# Designing a minibinder against a Flavobacteriaceae peptidase domain

A phenylalanine on one of the target's helices offers a broad aromatic surface to an incoming binder. It belongs to a Peptidase M15A C-terminal domain-containing protein from Flavobacteriaceae, approached here by a 69-residue minibinder. All structures were modelled, and every effect on binding is a prediction, not a measurement.

Target sequence: MERIKVNSNFYLDEFVDPYTYFNNNDNGLSLVDERLFQVAQLLRFHYMSPVYINNWWKLYLKYKDTRSIPHIIQIIERENEKDNVNIWSGIRTSRCNIGSKLSAHKIQADGKGMAIDPKGNELIFFLIVKNNAEVFYHLGVRRLEDISITPGWLHIDLLERNTKPNSIRVVDRTKSTKTLYF

Starting binder: MAFRPSNFSEEERTFAQPYITYAARLARSGDLERLRRLQRSFLKSASEIGDFSREFIEEIVEFFERLLQ

In silico complex, binder last:
């Protein structure tokens, strides 16, 4: 199966889990808020190095010529359980058993997941968003998690929970620790 | 005023897209202070990234200047 490119540096498989990808006619494209593609791409431009979200495609390539798609999905899900591959750093379906039930990663009322957890240098990611907050806000960014609780990634989401105009909230667990005003 | 992307690389068009759409929105709302700030932000970011042609940068800046008029 050929990868589906969503922009200059990202493919759809980076935003969805393998079950969703192989078991939906559109590979899960309709389950991802497309603003997330733009957010990831803008972050990647400023970061100037690879930005990871999900990374299971390599595992699919390893087995695609020797195993069935259902078997490959099981292999990838087992590797995820061992923390050897990311499948839930984009949108999360009911098959996901990690994180909050109210997570922005989960499919929202409008049928779309609204968060990504780009993996890399979380301080640099945060500074990129902080220093370019207006453009990220225009793209839909509303909340970040405080990087003190996410070593190795920055949680970014589009959820409008207690959002004020021209601001991005930084959240630690259940409370805001700061707000980026602009 | 229309943006003309025909002579730009895919990366240049992709990078410019959010700036162009936000600039148009700010111009329509009359928020000229934020529009000037966005122009400065574009220049700073494009300079720091460093992979974009001078012609591209100049054309986007000219787009901003036309909106600020």
């Amino acid at each position: 199966m050929e990868r589906i490119k969503v922009n200059s540096n990202f493919y759809l498989d980076e935003f969805v889990d393998p079950y969703t990808y192989f078991n939906n006619n559109d590979n899960g494209l309709s389950l991802v808020d497309e603003r997330l593609f733009q957010v990831a791409q803008l972050l990647r431009f400023h970061y100037m190095s690879p930005v990871y979200i999900n990374n299971w495609w390599k595992l699919y390539l390893k087995y695609k010529d020797t195993r069935s798609i259902p078997h490959i999905i099981q292999i990838i899900e087992r590797e995820n359980e061992k923390d050897n591959v990311n499948i839930w750093s984009g949108i999360r379906t009911s098959r996901c058993n990690i994180g909050s039930k109210l997570s922005a990663h989960k499919i929202q009322a409008d049928g779309k997941g609204m968060a990504i957890d780009p993996k890399g240098n979380e301080l640099i990611f945060f500074l990129i968003v902080k220093n370019n907050a207006e453009v990220f806000y225009h793209l839909g960014v509303r909340r970040l998690e405080d990087i003190s609780i996410t070593p190795g990634w920055l949680h970014i989401d589009l959820l409008e929970r207690n959002t004020k105009p021209n601001s991005i909230r930084v959240v630690d667990r259940t409370k805001s620790t700061k707000t980026l005003y602009f | 005023m229309a943006f003309r992307p025909s002579n730009f690389s895919e990366e240049e068009r992709t990078f410019a897209q959010p700036y162009i759409t936000y600039a148009a929105r700010l111009a329509r709302s009359g928020d000229l202070e934020r529009l000037r700030r966005l122009q400065r932000s574009f220049l700073k970011s494009a300079s720091e990234i460093g992979d974009f042609s001078r012609e591209f940068i100049e054309e986007i800046v000219e787009f901003f200047e036309r909106l600020l008029q």

The binder's first helix ran past target Phe45, Leu139 and His138, while its second presented Arg34 and Arg37 to target Glu134. Each trial swapped binder residues in the baseline, the best design up to that point.

## Around target His138 and His46

In trial 1, Tyr22Phe gave a poorer predicted binder. Like tyrosine, phenylalanine lay against target Glu134 and His138 and kept a backbone hydrogen bond to His138; it also touched target Val135. The contacts did not explain the decline, though the missing hydroxyl was the only chemical difference.

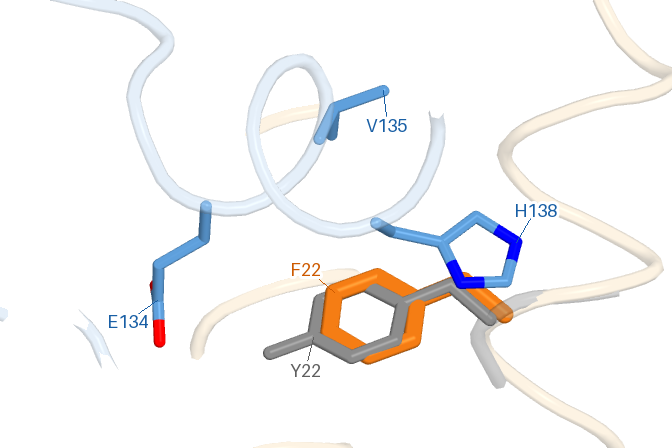
Tyr22Phe beside target Glu134, Val135 and His138, with the old side chain gray, the new one orange and target residues blue. In every panel, a dashed line is a polar contact in that particular model; only those that persist from model to model count as bonds in the text.

Trial 2 paired Thr21Ser with Glu48Arg, and this better predicted binder became the baseline. Ser21 kept threonine's hydrogen bond to target His138 and settled against that residue. Where Glu48 had grazed target Met48, the longer arginine hydrogen-bonded to target His46, including its backbone. Binder Tyr19 also gained a bond to His46 as binder Ser45 lost one. Either swap may have helped.

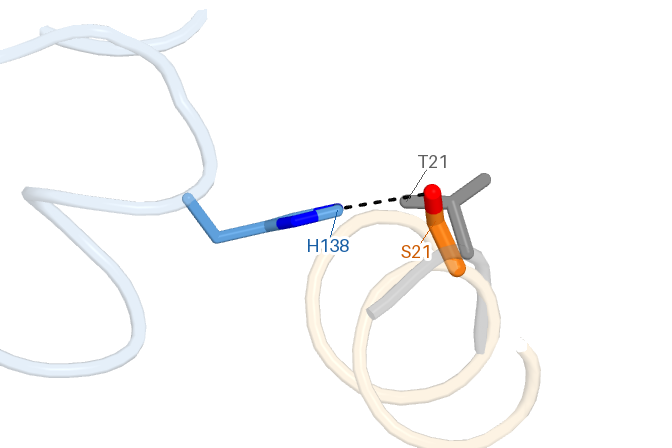
Thr21Ser next to target His138.

Tyr22Ser and Arg34Tyr made a poorer predicted binder in trial 3. The binder adopted another pose: Ser22 met target Ile124, and Tyr34 met target Leu123 and Leu127. Removing both a ring and a positive charge from around target Glu134 probably weakened the original placement.

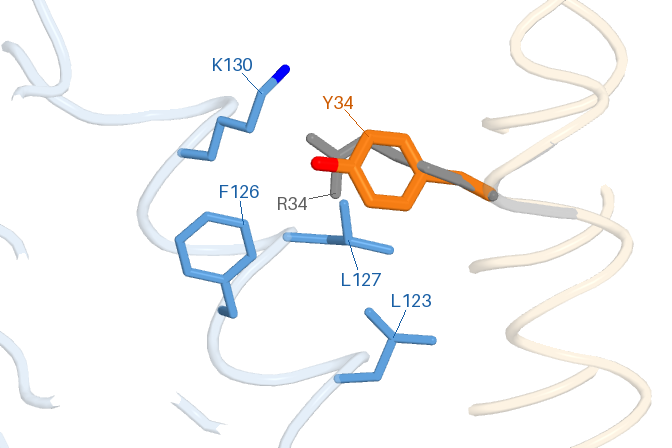
Arg34Tyr near target Leu123, Phe126, Leu127 and Lys130, with the old binder laid onto the new pose.

Trial 4, Glu10Lys with Arg48His, also yielded a poorer predicted binder. Lys10 lost glutamate's faint contact with target Ser8. His48 rested on target Met48 without arginine's hydrogen bonds to target His46, perhaps for lack of reach, although the charge reversal at position 10 could also have mattered.

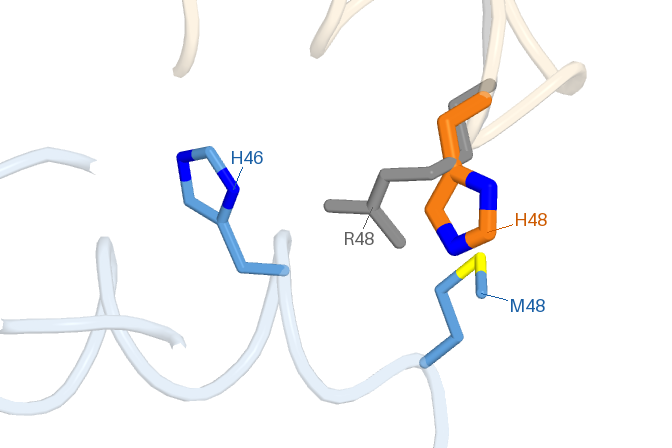
Arg48His beside target His46 and Met48.

## Target Phe45, the Ser8 loop and Asn131

With Glu11Ile and Thr14Val, trial 5 was neither a better nor a poorer predicted binder. Both new side chains leaned on target Phe45, as the old ones had. Valine, lacking a hydroxyl, gave up the hydrogen bond to target Ser8, and binder Phe52 left Phe45. Greasier side chains brought no net benefit here.

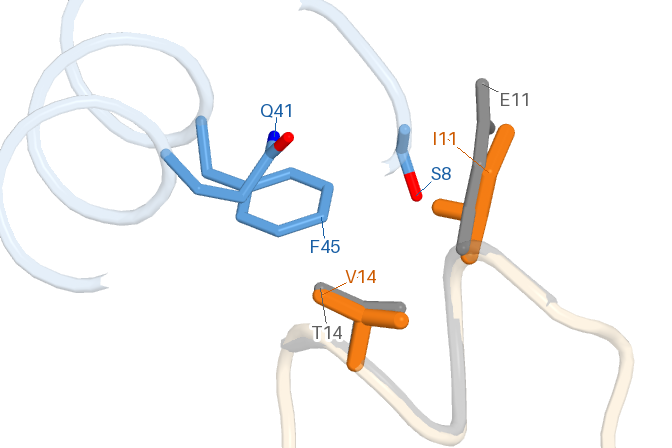
Thr14Val and Glu11Ile with target Ser8, Gln41 and Phe45.

A poorer predicted binder came from Thr14Ile and Arg34Ile in trial 6. In a changed pose, Ile14 traded target Ser8, Gln41 and Phe45 for Ser49 and Pro50, while Ile34 traded its salt bridge with target Glu134 for contact with Leu127. Stripping polar groups from both ends of the interface may have let it slip.

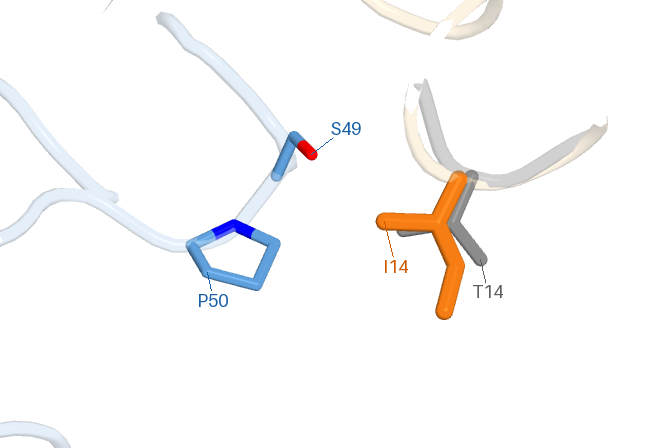
Thr14Ile near target Ser49 and Pro50, with the old binder superimposed on the new pose.

Trial 7 combined Glu11Ala and Ser41Lys into a better predicted binder, and both were carried forward. Alanine still touched target Phe45, without placing an acid beside the ring. Ser41 had only brushed target Asn132, whereas lysine reached far enough to hydrogen-bond to the backbone of target Asn131. Their contributions were not separated.

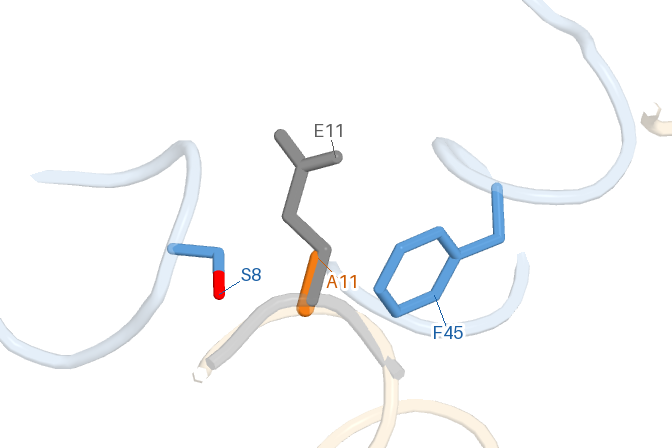
Glu11Ala beside target Ser8 and Phe45.

Thr14Asp alone produced a better predicted binder in trial 8 and joined the baseline. In the preceding model, threonine had simply rested on target Gln41 and Phe45. Aspartate kept the Phe45 contact and hydrogen-bonded to the side chain and backbone of target Ser8, while binder Glu10 gained a salt bridge with target Lys5. A short carboxylate is a good hydrogen-bond acceptor, and it plausibly secured this loop.

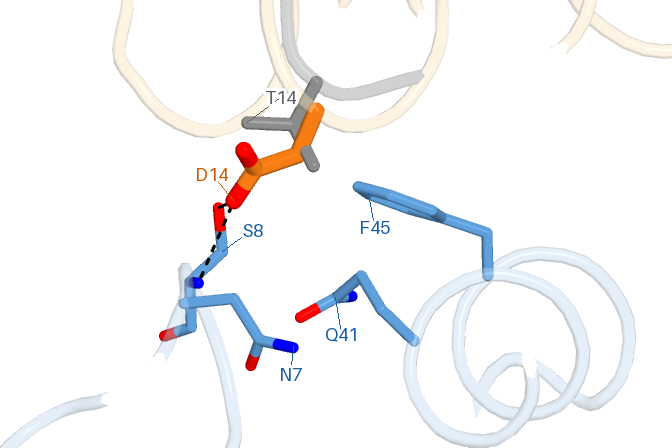
Thr14Asp among target Asn7, Ser8, Gln41 and Phe45.

## From target Leu139 to Glu134 and its neighbours

Trial 9 introduced Pro18Ile and Arg34Lys, giving a poorer predicted binder. Isoleucine added target Leu42 to proline's contact with Leu139, but binder Glu10 and Ala11 lost backbone bonds to target Ser8, and binder Tyr19 lost its bond to target His46. Lys34 kept neither arginine's salt bridge with target Glu134 nor its bond to the backbone of target Phe182. Extra bulk at position 18 may have displaced the first helix.

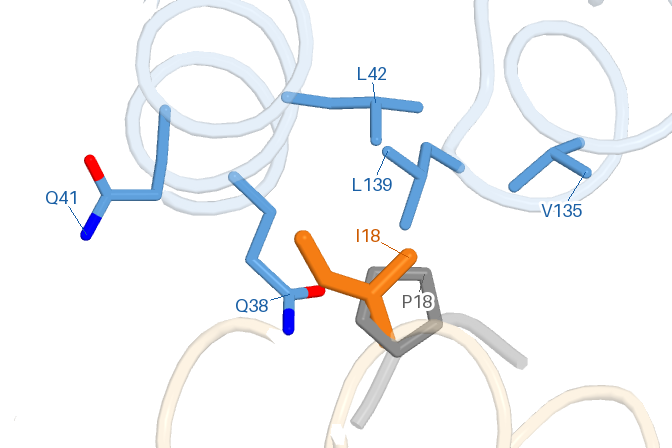
Pro18Ile amid target Gln38, Gln41, Leu42, Val135 and Leu139.

Tyr22His with Arg37Lys, in trial 10, was a far poorer predicted binder. The model could not place it reliably, so its contacts were unknown. In the baseline, Tyr22 hydrogen-bonded to target Glu134 and Arg37 formed a salt bridge with it; disturbing both may have removed an anchor.

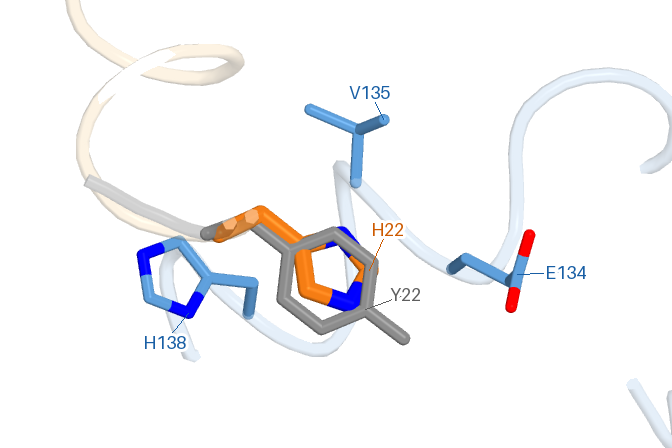
Tyr22His near target Glu134, Val135 and His138, with the variant laid onto the earlier design's pose.

In trial 11, Ala24Arg and Arg34Lys left an equally good predicted binder, and the baseline stood. Position 24 made no lasting target contact either way. Lys34 again surrendered the links to target Glu134 and Phe182, merely skimming Asn166. Those links thus seemed dispensable, casting suspicion on Pro18Ile in trial 9.

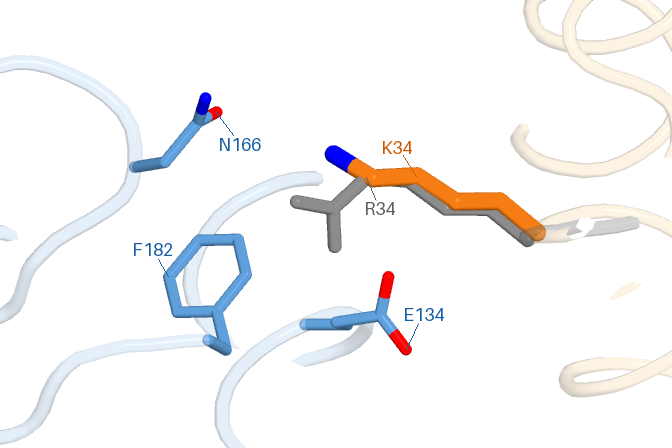
Arg34Lys with target Glu134, Asn166 and Phe182.

Trial 12, Lys41Ser with Ser47Glu, gave a comparable predicted binder and was not kept. Restoring serine removed the bond to target Asn131, and position 47 stayed clear of the target. This hinted that Glu11Ala had mattered more in trial 7, though Ser47Glu clouded the comparison.

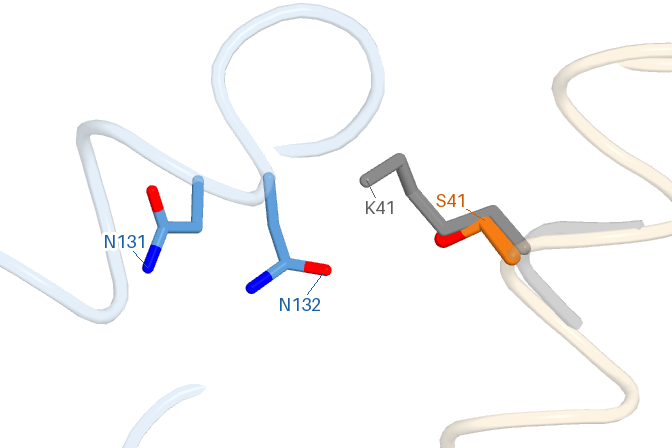
Lys41Ser beside target Asn131 and Asn132.

Pro18Leu and Tyr22Leu resulted in a poorer predicted binder in trial 13. Leu18 extended beyond target Leu139 to Gln38, Gln41, Leu42 and Phe45, yet the binder's backbone bonds to target Ser8 vanished, as with Ile18. Leu22 stayed against target His138 but could not supply tyrosine's hydrogen bond to Glu134. Added nonpolar contact apparently did not repay the polar losses.

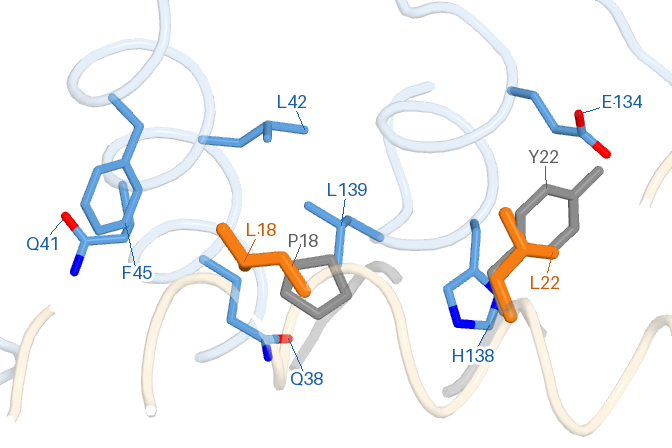
Pro18Leu and Tyr22Leu with target Gln38, Gln41, Leu42, Phe45, Glu134, His138 and Leu139.

## The interface margins

Ala24Arg by itself, in trial 14, gave much the same predicted binder and was dropped. Neither side chain engaged the target, which supported reading Arg34Lys as neutral in trial 11.

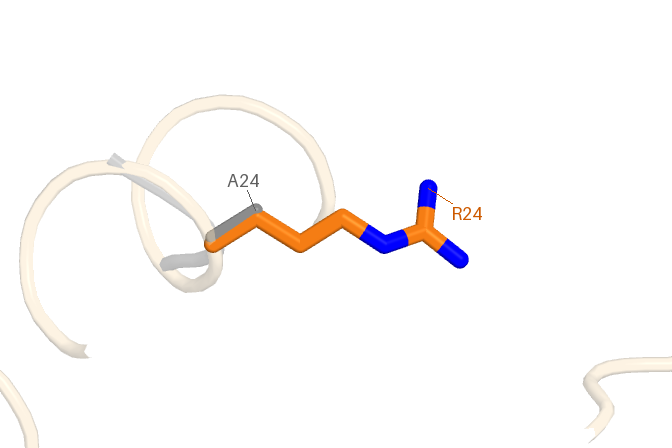
Ala24Arg, with no target residue close enough to draw.

Trial 15 made Ser6Thr and Asp51Ile, for a predicted binder on a par with the baseline, which stayed. Both positions lay in binder loops and had lacked steady target contact. Thr6 remained apart, while Ile51 reached target Phe45, perhaps adding little to an already well-covered ring.

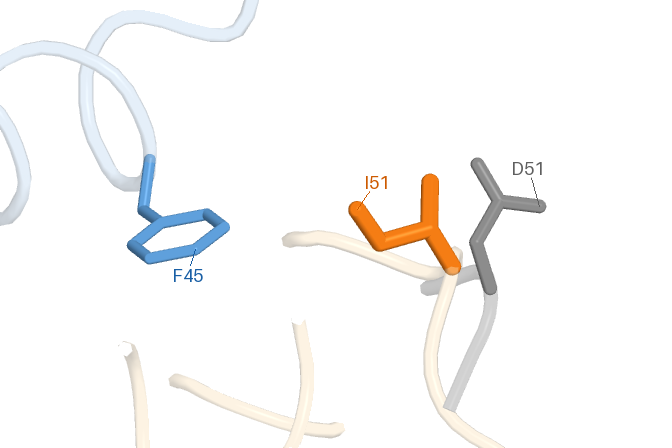
Asp51Ile next to target Phe45.

## What the target wants

The best design came from trial 8 and carried Glu11Ala, Thr14Asp, Thr21Ser, Ser41Lys and Glu48Arg. It was a far better predicted binder than the start, with a confidently modelled interface.

Final binder: MAFRPSNFSEAERDFAQPYISYAARLARSGDLERLRRLQRKFLKSASRIGDFSREFIEEIVEFFERLLQ

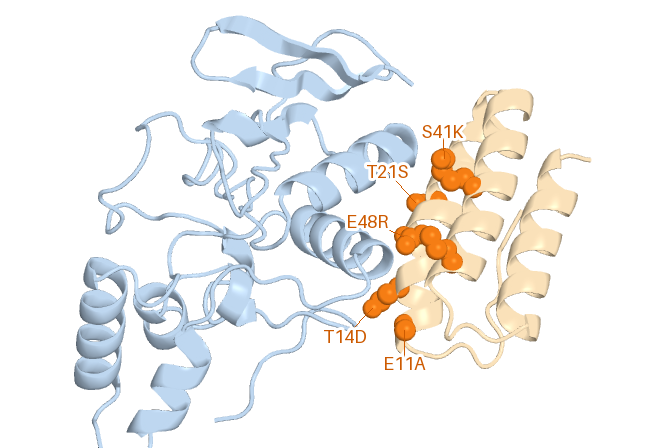
The final complex, with the target pale blue, the binder pale orange and side chains that differ from the start as orange spheres.

The predictions favored nonpolar cover for target Phe45 from binder Ala11, Phe15, Ile49 and Phe52, flanked by polar contacts. On one side, binder Asp14 supplied a short acceptor for target Ser8, and Glu10 an acid for target Lys5. On the other, binder Arg48 and Tyr19 offered long hydrogen-bonding side chains to target His46.

Further along, the models favored compact Pro18 against target Leu139, a small hydroxyl at binder position 21 for target His138, and Tyr22 with Arg37 around target Glu134. Only Asp14 and Tyr22 were shown to matter by single swaps.

The predictions argued against replacing Tyr22 and, less directly, against bulky residues at binder position 18 or uncharged ones at 34, where lysine was tolerated. Swaps at binder positions 6, 24, 47 and 51 offered no evident gain.